The target is a bacterial FMN-binding protein with a flavin reductase domain: MKTEWQQALGKMVYGIYVLTTGNGTAINGMVASWVSQVSHDPPLIMAAVHPNRYCHALIRQSGAFVLHVIAKDRKDFLSRFKGPNPTAKFSGLEWRKGKTGCPVLPDCIAYLECAVKESLQPGNHTLFIGEVVAGRLTADADALDTGDYDGVYTGKA

The starting design is a 63-residue minibinder: QELIQEIFQELEQYAYEREDVEISEDFQEMFKLAYKYMDSGDEEALAKLKKLLKKNGIKVSLL

Here is the predicted structure of the unmutated complex.
Amino acid sequence: MKTEWQQALGKMVYGIYVLTTGNGTAINGMVASWVSQVSHDPPLIMAAVHPNRYCHALIRQSGAFVLHVIAKDRKDFLSRFKGPNPTAKFSGLEWRKGKTGCPVLPDCIAYLECAVKESLQPGNHTLFIGEVVAGRLTADADALDTGDYDGVYTGKA
Amino acid sequence: QELIQEIFQELEQYAYEREDVEISEDFQEMFKLAYKYMDSGDEEALAKLKKLLKKNGIKVSLL
Repeated sequence: MKTEWQQALGKMVYGIYVLTTGNGTAINGMVASWVSQVSHDPPLIMAAVHPNRYCHALIRQSGAFVLHVIAKDRKDFLSRFKGPNPTAKFSGLEWRKGKTGCPVLPDCIAYLECAVKESLQPGNHTLFIGEVVAGRLTADADALDTGDYDGVYTGKA
Repeated sequence: QELIQEIFQELEQYAYEREDVEISEDFQEMFKLAYKYMDSGDEEALAKLKKLLKKNGIKVSLL
């Protein structure tokens, strides 16, 4: 049975992003929703990633990640980055290596290349704090968020 | 390193296939050992990890 505050947490709305990263020999990506800007100067982004995700290990090794803002009508693109097989996620996709060395994807409306400045684990997720070092707007469309789903979005679907 | 890559990929595969993995003490310990090996090359951590992987039916071909 959910408590009252657990029910209230279910009403929070988050953006939905594709996070990519790599360590020079391996790359991966995942869907991420616990993401926020946390500073304007310097420009800092927080992304919360569970340690059981392979991207977590890769971010720790590389010190970098890329966040991709996904168009509201491209829910289909998210399914690519669910599941455990990194090679399948990038198969047939024309991605490029960004300034951070991490993959930059073609099917986004904006991307932000982040260099990790610090991290902390106040609970069961690591909060990676990255400084925005590159990025651009690539299309003019509305961003996908968890409010575009009926009920509560879990990020695992 | 290919071994480290395979370890983390197989652990994520295992977690993806199971609904209760986050509460498994063995699974939590496997990740702790994997990170310890990745961060420092601790061969004792790798040996313990190998035993836990075998116990839980997780195959890592480079081990």

The site centres on the target's helix from Tyr54 to Gln61 and the loop leading into it, flanked by loops around Thr25 and Pro84. The binder faces this surface with its first and second helices. Every verdict on binding comes from a prediction about the interface, and the structures, too, are computed rather than measured.

## Candidate 1

Problem: Does leucine in place of Glu12, in the first helix, make this a weaker binder?

Solution: Yes, it is predicted to be weaker. Glu12 forms a salt bridge with the target's Arg53, hydrogen-bonds to the backbone of Tyr54 and rests against Pro84. With leucine, no reliable bound arrangement emerges, probably because a hydrocarbon side chain cannot supply those polar interactions. Glu12 stays.

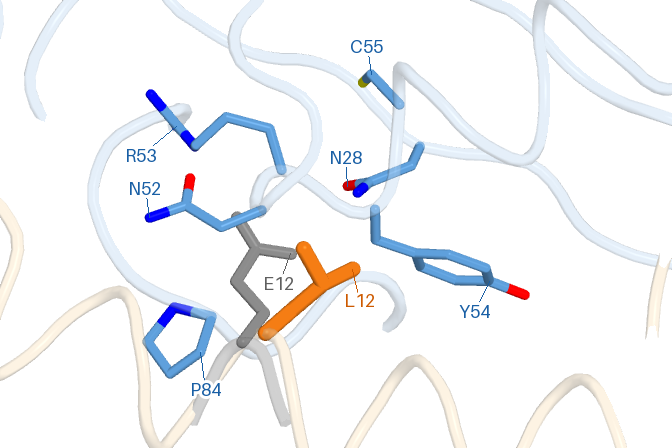
Leucine (orange) in place of Glu12 (gray) is laid onto the earlier pose, with target residues including Arg53, Tyr54 and Pro84 in blue. Throughout, dashed lines are the polar contacts of just the one model drawn; only those that persist from model to model count as bonds in the text.

## Candidate 2

Problem: If the binder carries alanine in place of Ile23, does binding get stronger?

Solution: No, predicted binding stays about the same. Neither side chain at this loop position keeps contact with the target. The binder's Glu22 gains a hydrogen bond to the target's Asn124 without evident benefit, and the edit is dropped.

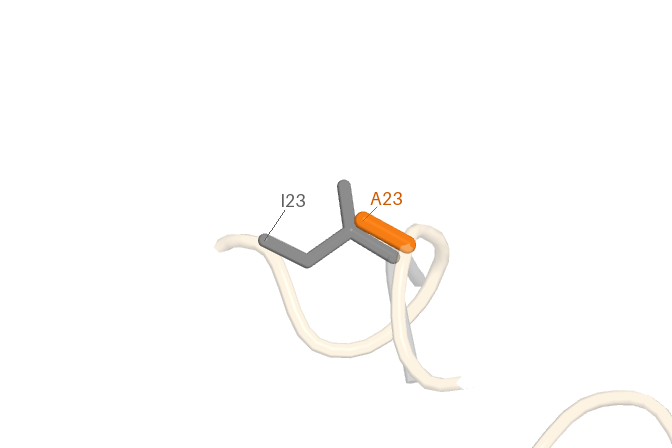
Alanine replaces Ile23, with no target residue close enough to draw.

## Candidate 3

Problem: What is the expected outcome of tyrosine in place of Val21?

Solution: Binding is likely comparable to that of the best design so far. Valine sits in a binder loop without lasting target contact, and the larger tyrosine finds no partner either. Val21 is retained.

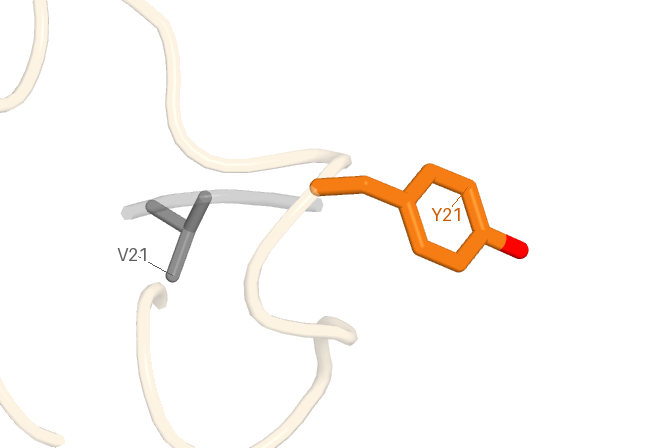
Tyrosine replaces Val21, with the old binder laid onto the new pose and no target residue nearby.

## Candidate 4

Problem: Does arginine in place of Tyr16 weaken binding?

Solution: Yes, modelled binding is weaker. From the first helix, Tyr16 lies against the target's Gly83 and Pro84, whereas the arginine variant cannot be placed with confidence. A flat ring plausibly covers this glycine-proline stretch better than a flexible, charged chain. Tyr16 stays.

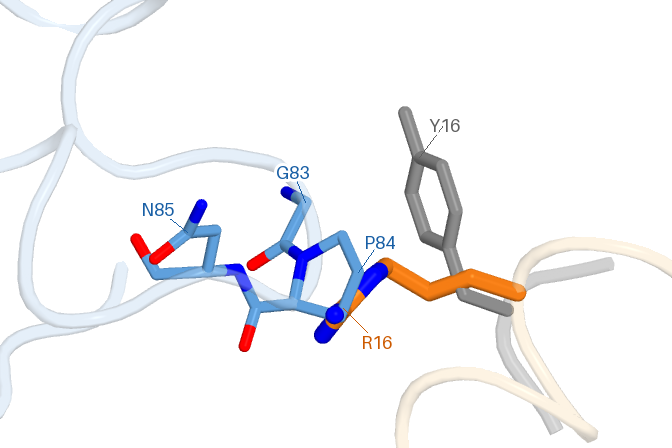
Arginine in place of Tyr16 is laid onto the earlier pose beside the target's Gly83, Pro84 and Asn85.

## Candidate 5

Problem: With glycine in place of Asp39, does the binder hold more tightly?

Solution: No, binding is predicted to weaken instead. Asp39, in the second helix, makes a salt bridge with the target's Arg60, and the glycine variant has no dependable placement. Glycine removes the charge and may also loosen the helix, so either could contribute. The edit is discarded.

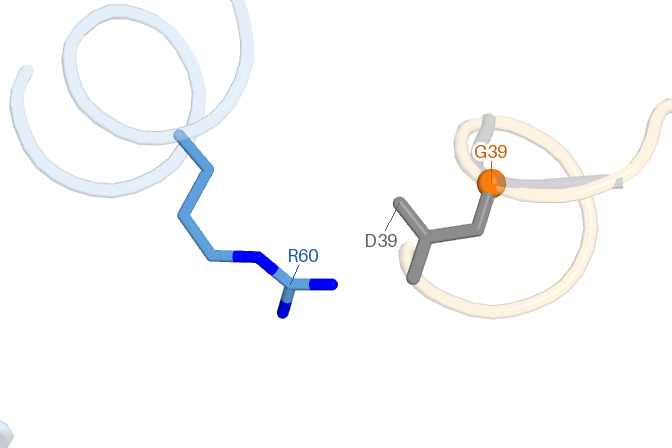
Glycine in place of Asp39 is laid onto the earlier pose beside the target's Arg60.

## Candidate 6

Problem: How is phenylalanine in place of Glu12 expected to compare with the best design so far?

Solution: Binding is likely impaired. The ring can reproduce neither glutamate's salt bridge to the target's Arg53 nor its hydrogen bond to the Tyr54 backbone, and the binder's position becomes uncertain. As with leucine, hydrophobic bulk seems a poor substitute. Glu12 remains.

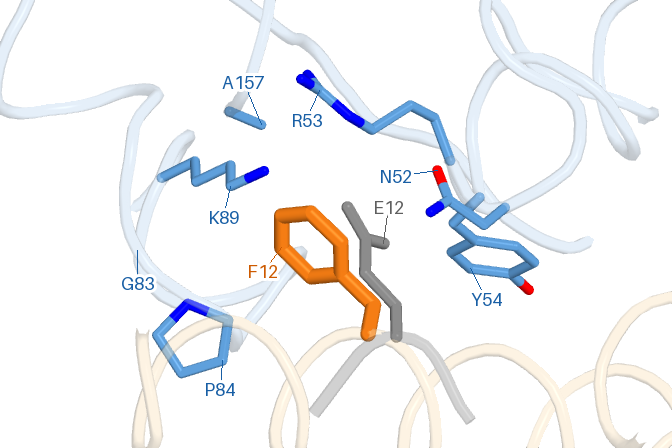
Phenylalanine replaces Glu12 near the target's Arg53, Tyr54 and Pro84.

## Candidate 7

Problem: Does asparagine in place of Gln5 make this a weaker binder?

Solution: No, it is in fact predicted to be far stronger. Gln5, in the first helix, hydrogen-bonds to the target's Thr25 and leans on Ala26. Asparagine keeps the bond to Thr25 and also bonds to Asn23. Being a carbon shorter, it may hold its amide at a better distance from this polar loop. This candidate becomes the best design so far.

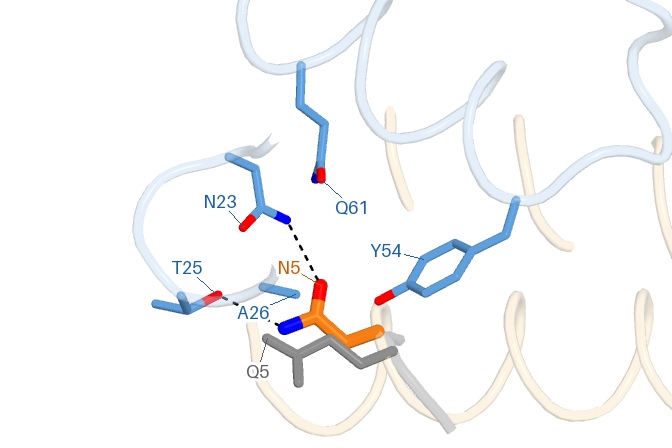
Asparagine replaces Gln5 near the target's Asn23, Thr25 and Ala26.

## Candidate 8

Problem: If the binder carries glutamine in place of Tyr35, does binding get stronger?

Solution: No, computed binding is far weaker. From the second helix, Tyr35 hydrogen-bonds to the target's His56 and the backbones of Pro51 and Ala57, while nestling against His56, Ala57 and Arg60. The glutamine variant finds no convincing fit. Glutamine can form hydrogen bonds, but presumably lacks the reach and broad surface needed here. Tyr35 stays.

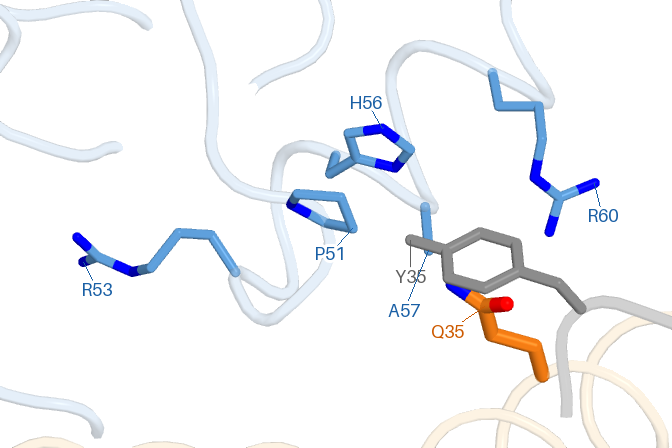
Glutamine replaces Tyr35 near the target's Pro51, His56, Ala57 and Arg60.

## Candidate 9

Problem: What is the expected effect of glutamate in place of the binder's Ser61?

Solution: Binding is likely comparable to that of the best design so far. This loop position near the chain's end has no persistent target contact with either residue. The edit is not kept.

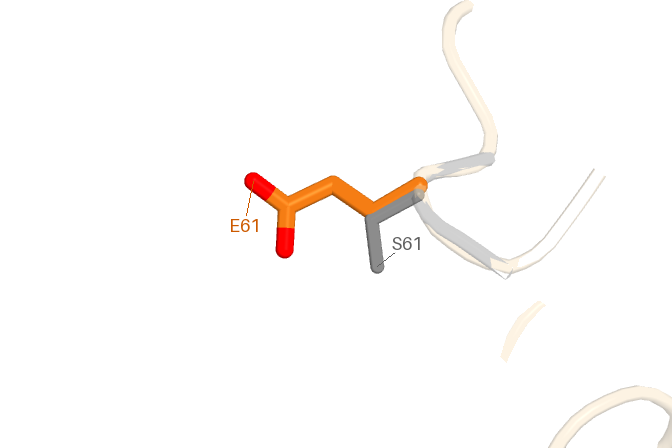
Glutamate replaces Ser61, with no target residue close enough to show.

## Candidate 10

Problem: Does leucine in place of Asn5 weaken the binder's hold?

Solution: Yes, the predicted hold is weaker. Asparagine's hydrogen bonds to the target's Asn23 and Thr25 give way to leucine's contacts with Tyr54, Leu58 and Gln61. The side chains are similar in size, which suggests that the new packing does not repay the lost polar bonds. Asn5 is retained.

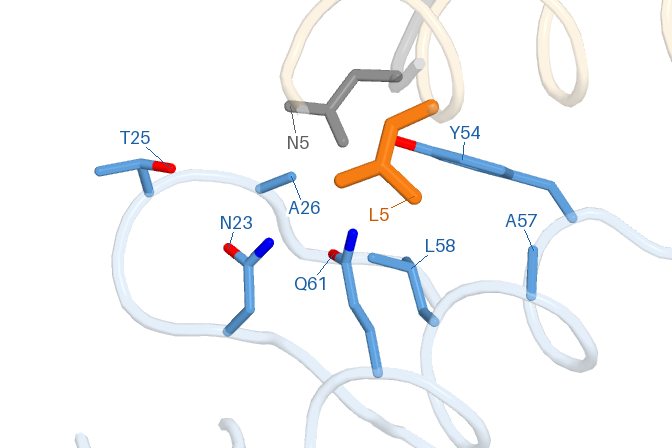
Leucine replaces Asn5 among the target's Asn23, Thr25, Tyr54, Leu58 and Gln61.

## Candidate 11

Problem: With aspartate in place of Tyr16, does binding strengthen?

Solution: No, it is expected to weaken. Aspartate forms a salt bridge with the target's Arg53 but gives up tyrosine's contact with Gly83 and Pro84. Both a positive and a negative replacement fare worse, so covering that loop appears to matter more than adding charge. Tyr16 remains.

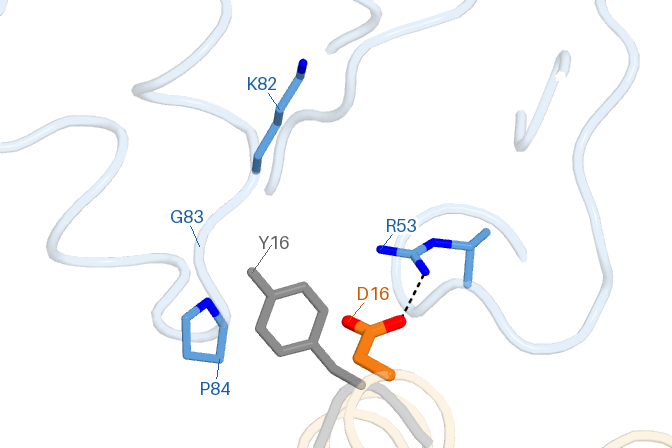
Aspartate replaces Tyr16 near the target's Arg53, Gly83 and Pro84.

## Candidate 12

Problem: How is valine in place of Phe31 expected to compare with the best design so far?

Solution: Binding is likely improved. Phe31, in the second helix, rests against the target's Asn52, while valine only grazes Pro51 and Asn52. Meanwhile, the binder's Phe27 gains contact with Asn52, and its Tyr35 settles against Pro51. The smaller side chain may let these neighbours approach more closely. Val31 is carried forward with Asn5.

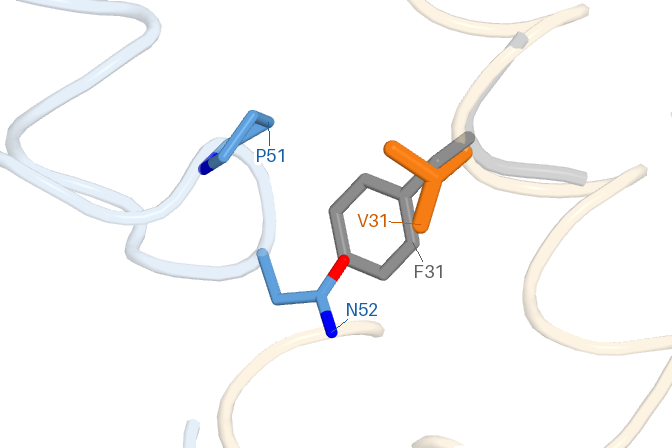
Valine replaces Phe31 beside the target's Pro51 and Asn52.

## Candidate 13

Problem: With Val31 present, does glutamate in place of Ser61 make a weaker binder?

Solution: It is predicted to be roughly equivalent. Once again, neither serine nor glutamate engages the target consistently, so the added charge has no apparent partner. Ser61 stays.

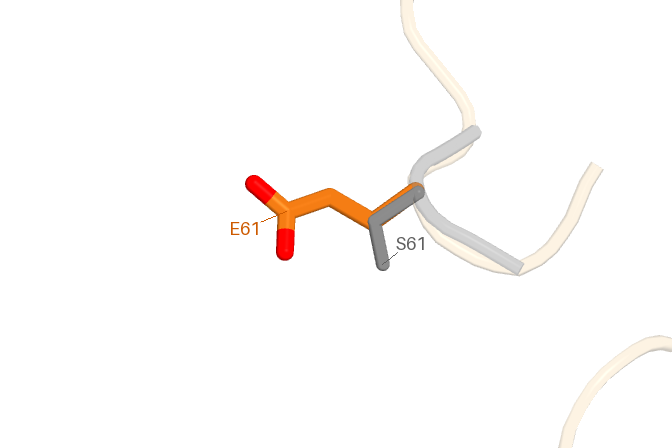
Glutamate stands in place of Ser61, with no target residue within drawing range.

## Candidate 14

Problem: If the design with Asn5 and Val31 carries leucine in place of Glu12, does binding get stronger?

Solution: No, modelled binding is far weaker. In the best design so far, Glu12 still pairs with the target's Arg53 and bonds to the Tyr54 backbone. Leucine again leaves the complex unresolved, suggesting that gains elsewhere do not make these interactions dispensable. Glu12 is kept.

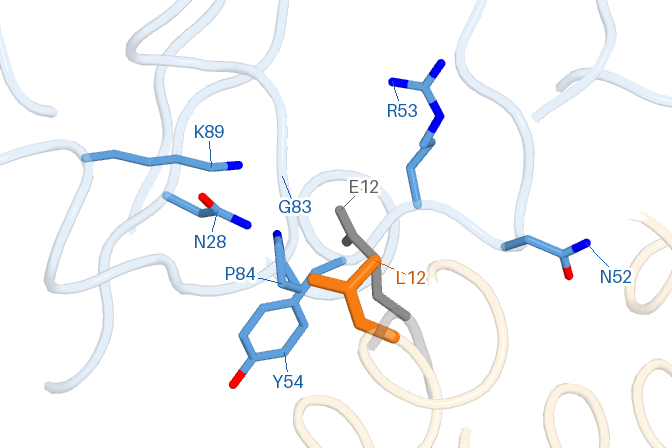
Leucine replaces Glu12 near the target's Asn52, Arg53, Tyr54 and Pro84.

## Candidate 15

Problem: What is the expected outcome of proline in place of the binder's Glu25?

Solution: Binding is likely comparable to that of the best design so far. Neither residue maintains contact with the target. Proline often disrupts helices, but may be tolerated here because it sits near the start of the second helix. The edit is set aside.

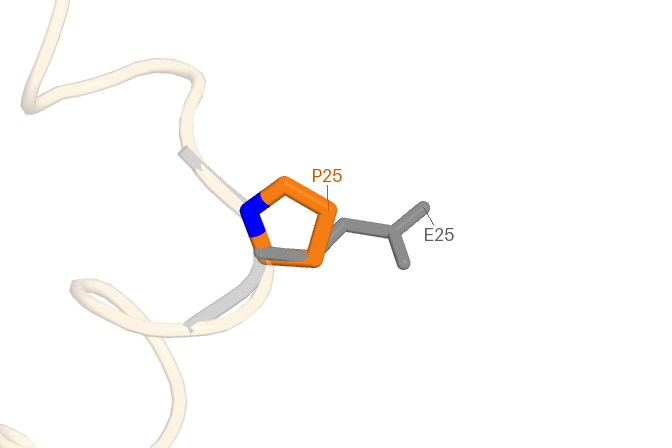
Proline replaces Glu25, with no target residue near enough to draw.

## Candidate 16

Problem: With Asn5 and Val31 present, does alanine in place of Ile23 weaken binding?

Solution: No, computed binding is about the same. This loop position lacks stable target contact before and after, so trimming it seems to cost the interface little. Ile23 stays.

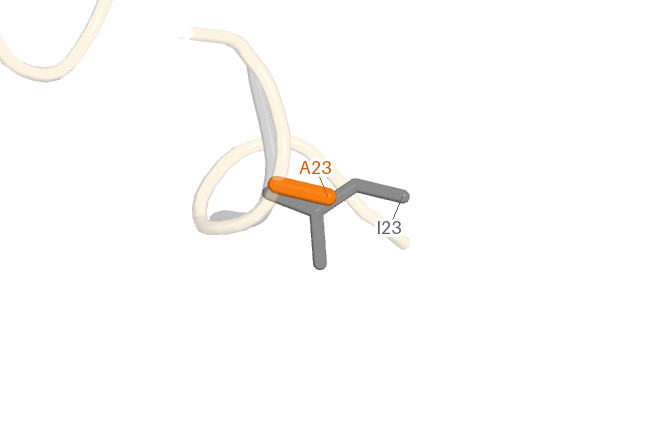
Alanine stands in place of Ile23, with no target residue close enough to appear.

## The resulting design

The best design overall carries asparagine in place of Gln5 and valine in place of Phe31: QELINEIFQELEQYAYEREDVEISEDFQEMVKLAYKYMDSGDEEALAKLKKLLKKNGIKVSLL

It is predicted to bind far better than the starting design, and its interface is modelled with confidence.

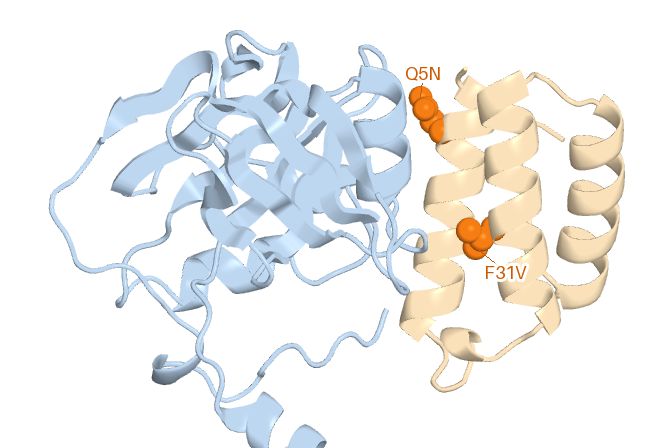
The whole final complex shows the target in pale blue and the binder in pale orange, with the edited side chains Asn5 and Val31 as orange spheres.

## What this target wants from a binder

On the binder's first helix, the predictions favor a short amide at position 5, where asparagine bonds to the target's Asn23 and Thr25. They favor glutamate at 12, facing Arg53 and the Tyr54 backbone, and tyrosine's ring at 16, over Gly83 and Pro84.

On the second helix, they favor tyrosine at 35, combining hydrogen bonds and packing around the target's Pro51, His56 and Ala57, and an acidic side chain at 39, opposite Arg60. At 31, compact valine does better than phenylalanine, perhaps by making room for its neighbours. Other binder residues, including Phe8, Gln9, Phe27 and Met38, also meet the target, but their preferences are untested.

The predictions argue against hydrophobic replacements at 12, leucine or the longer glutamine at 5, charged residues at 16, glutamine at 35 and glycine at 39. The edits tried at 21, 23, 25 and 61, which have no lasting target contact, make little difference to predicted binding.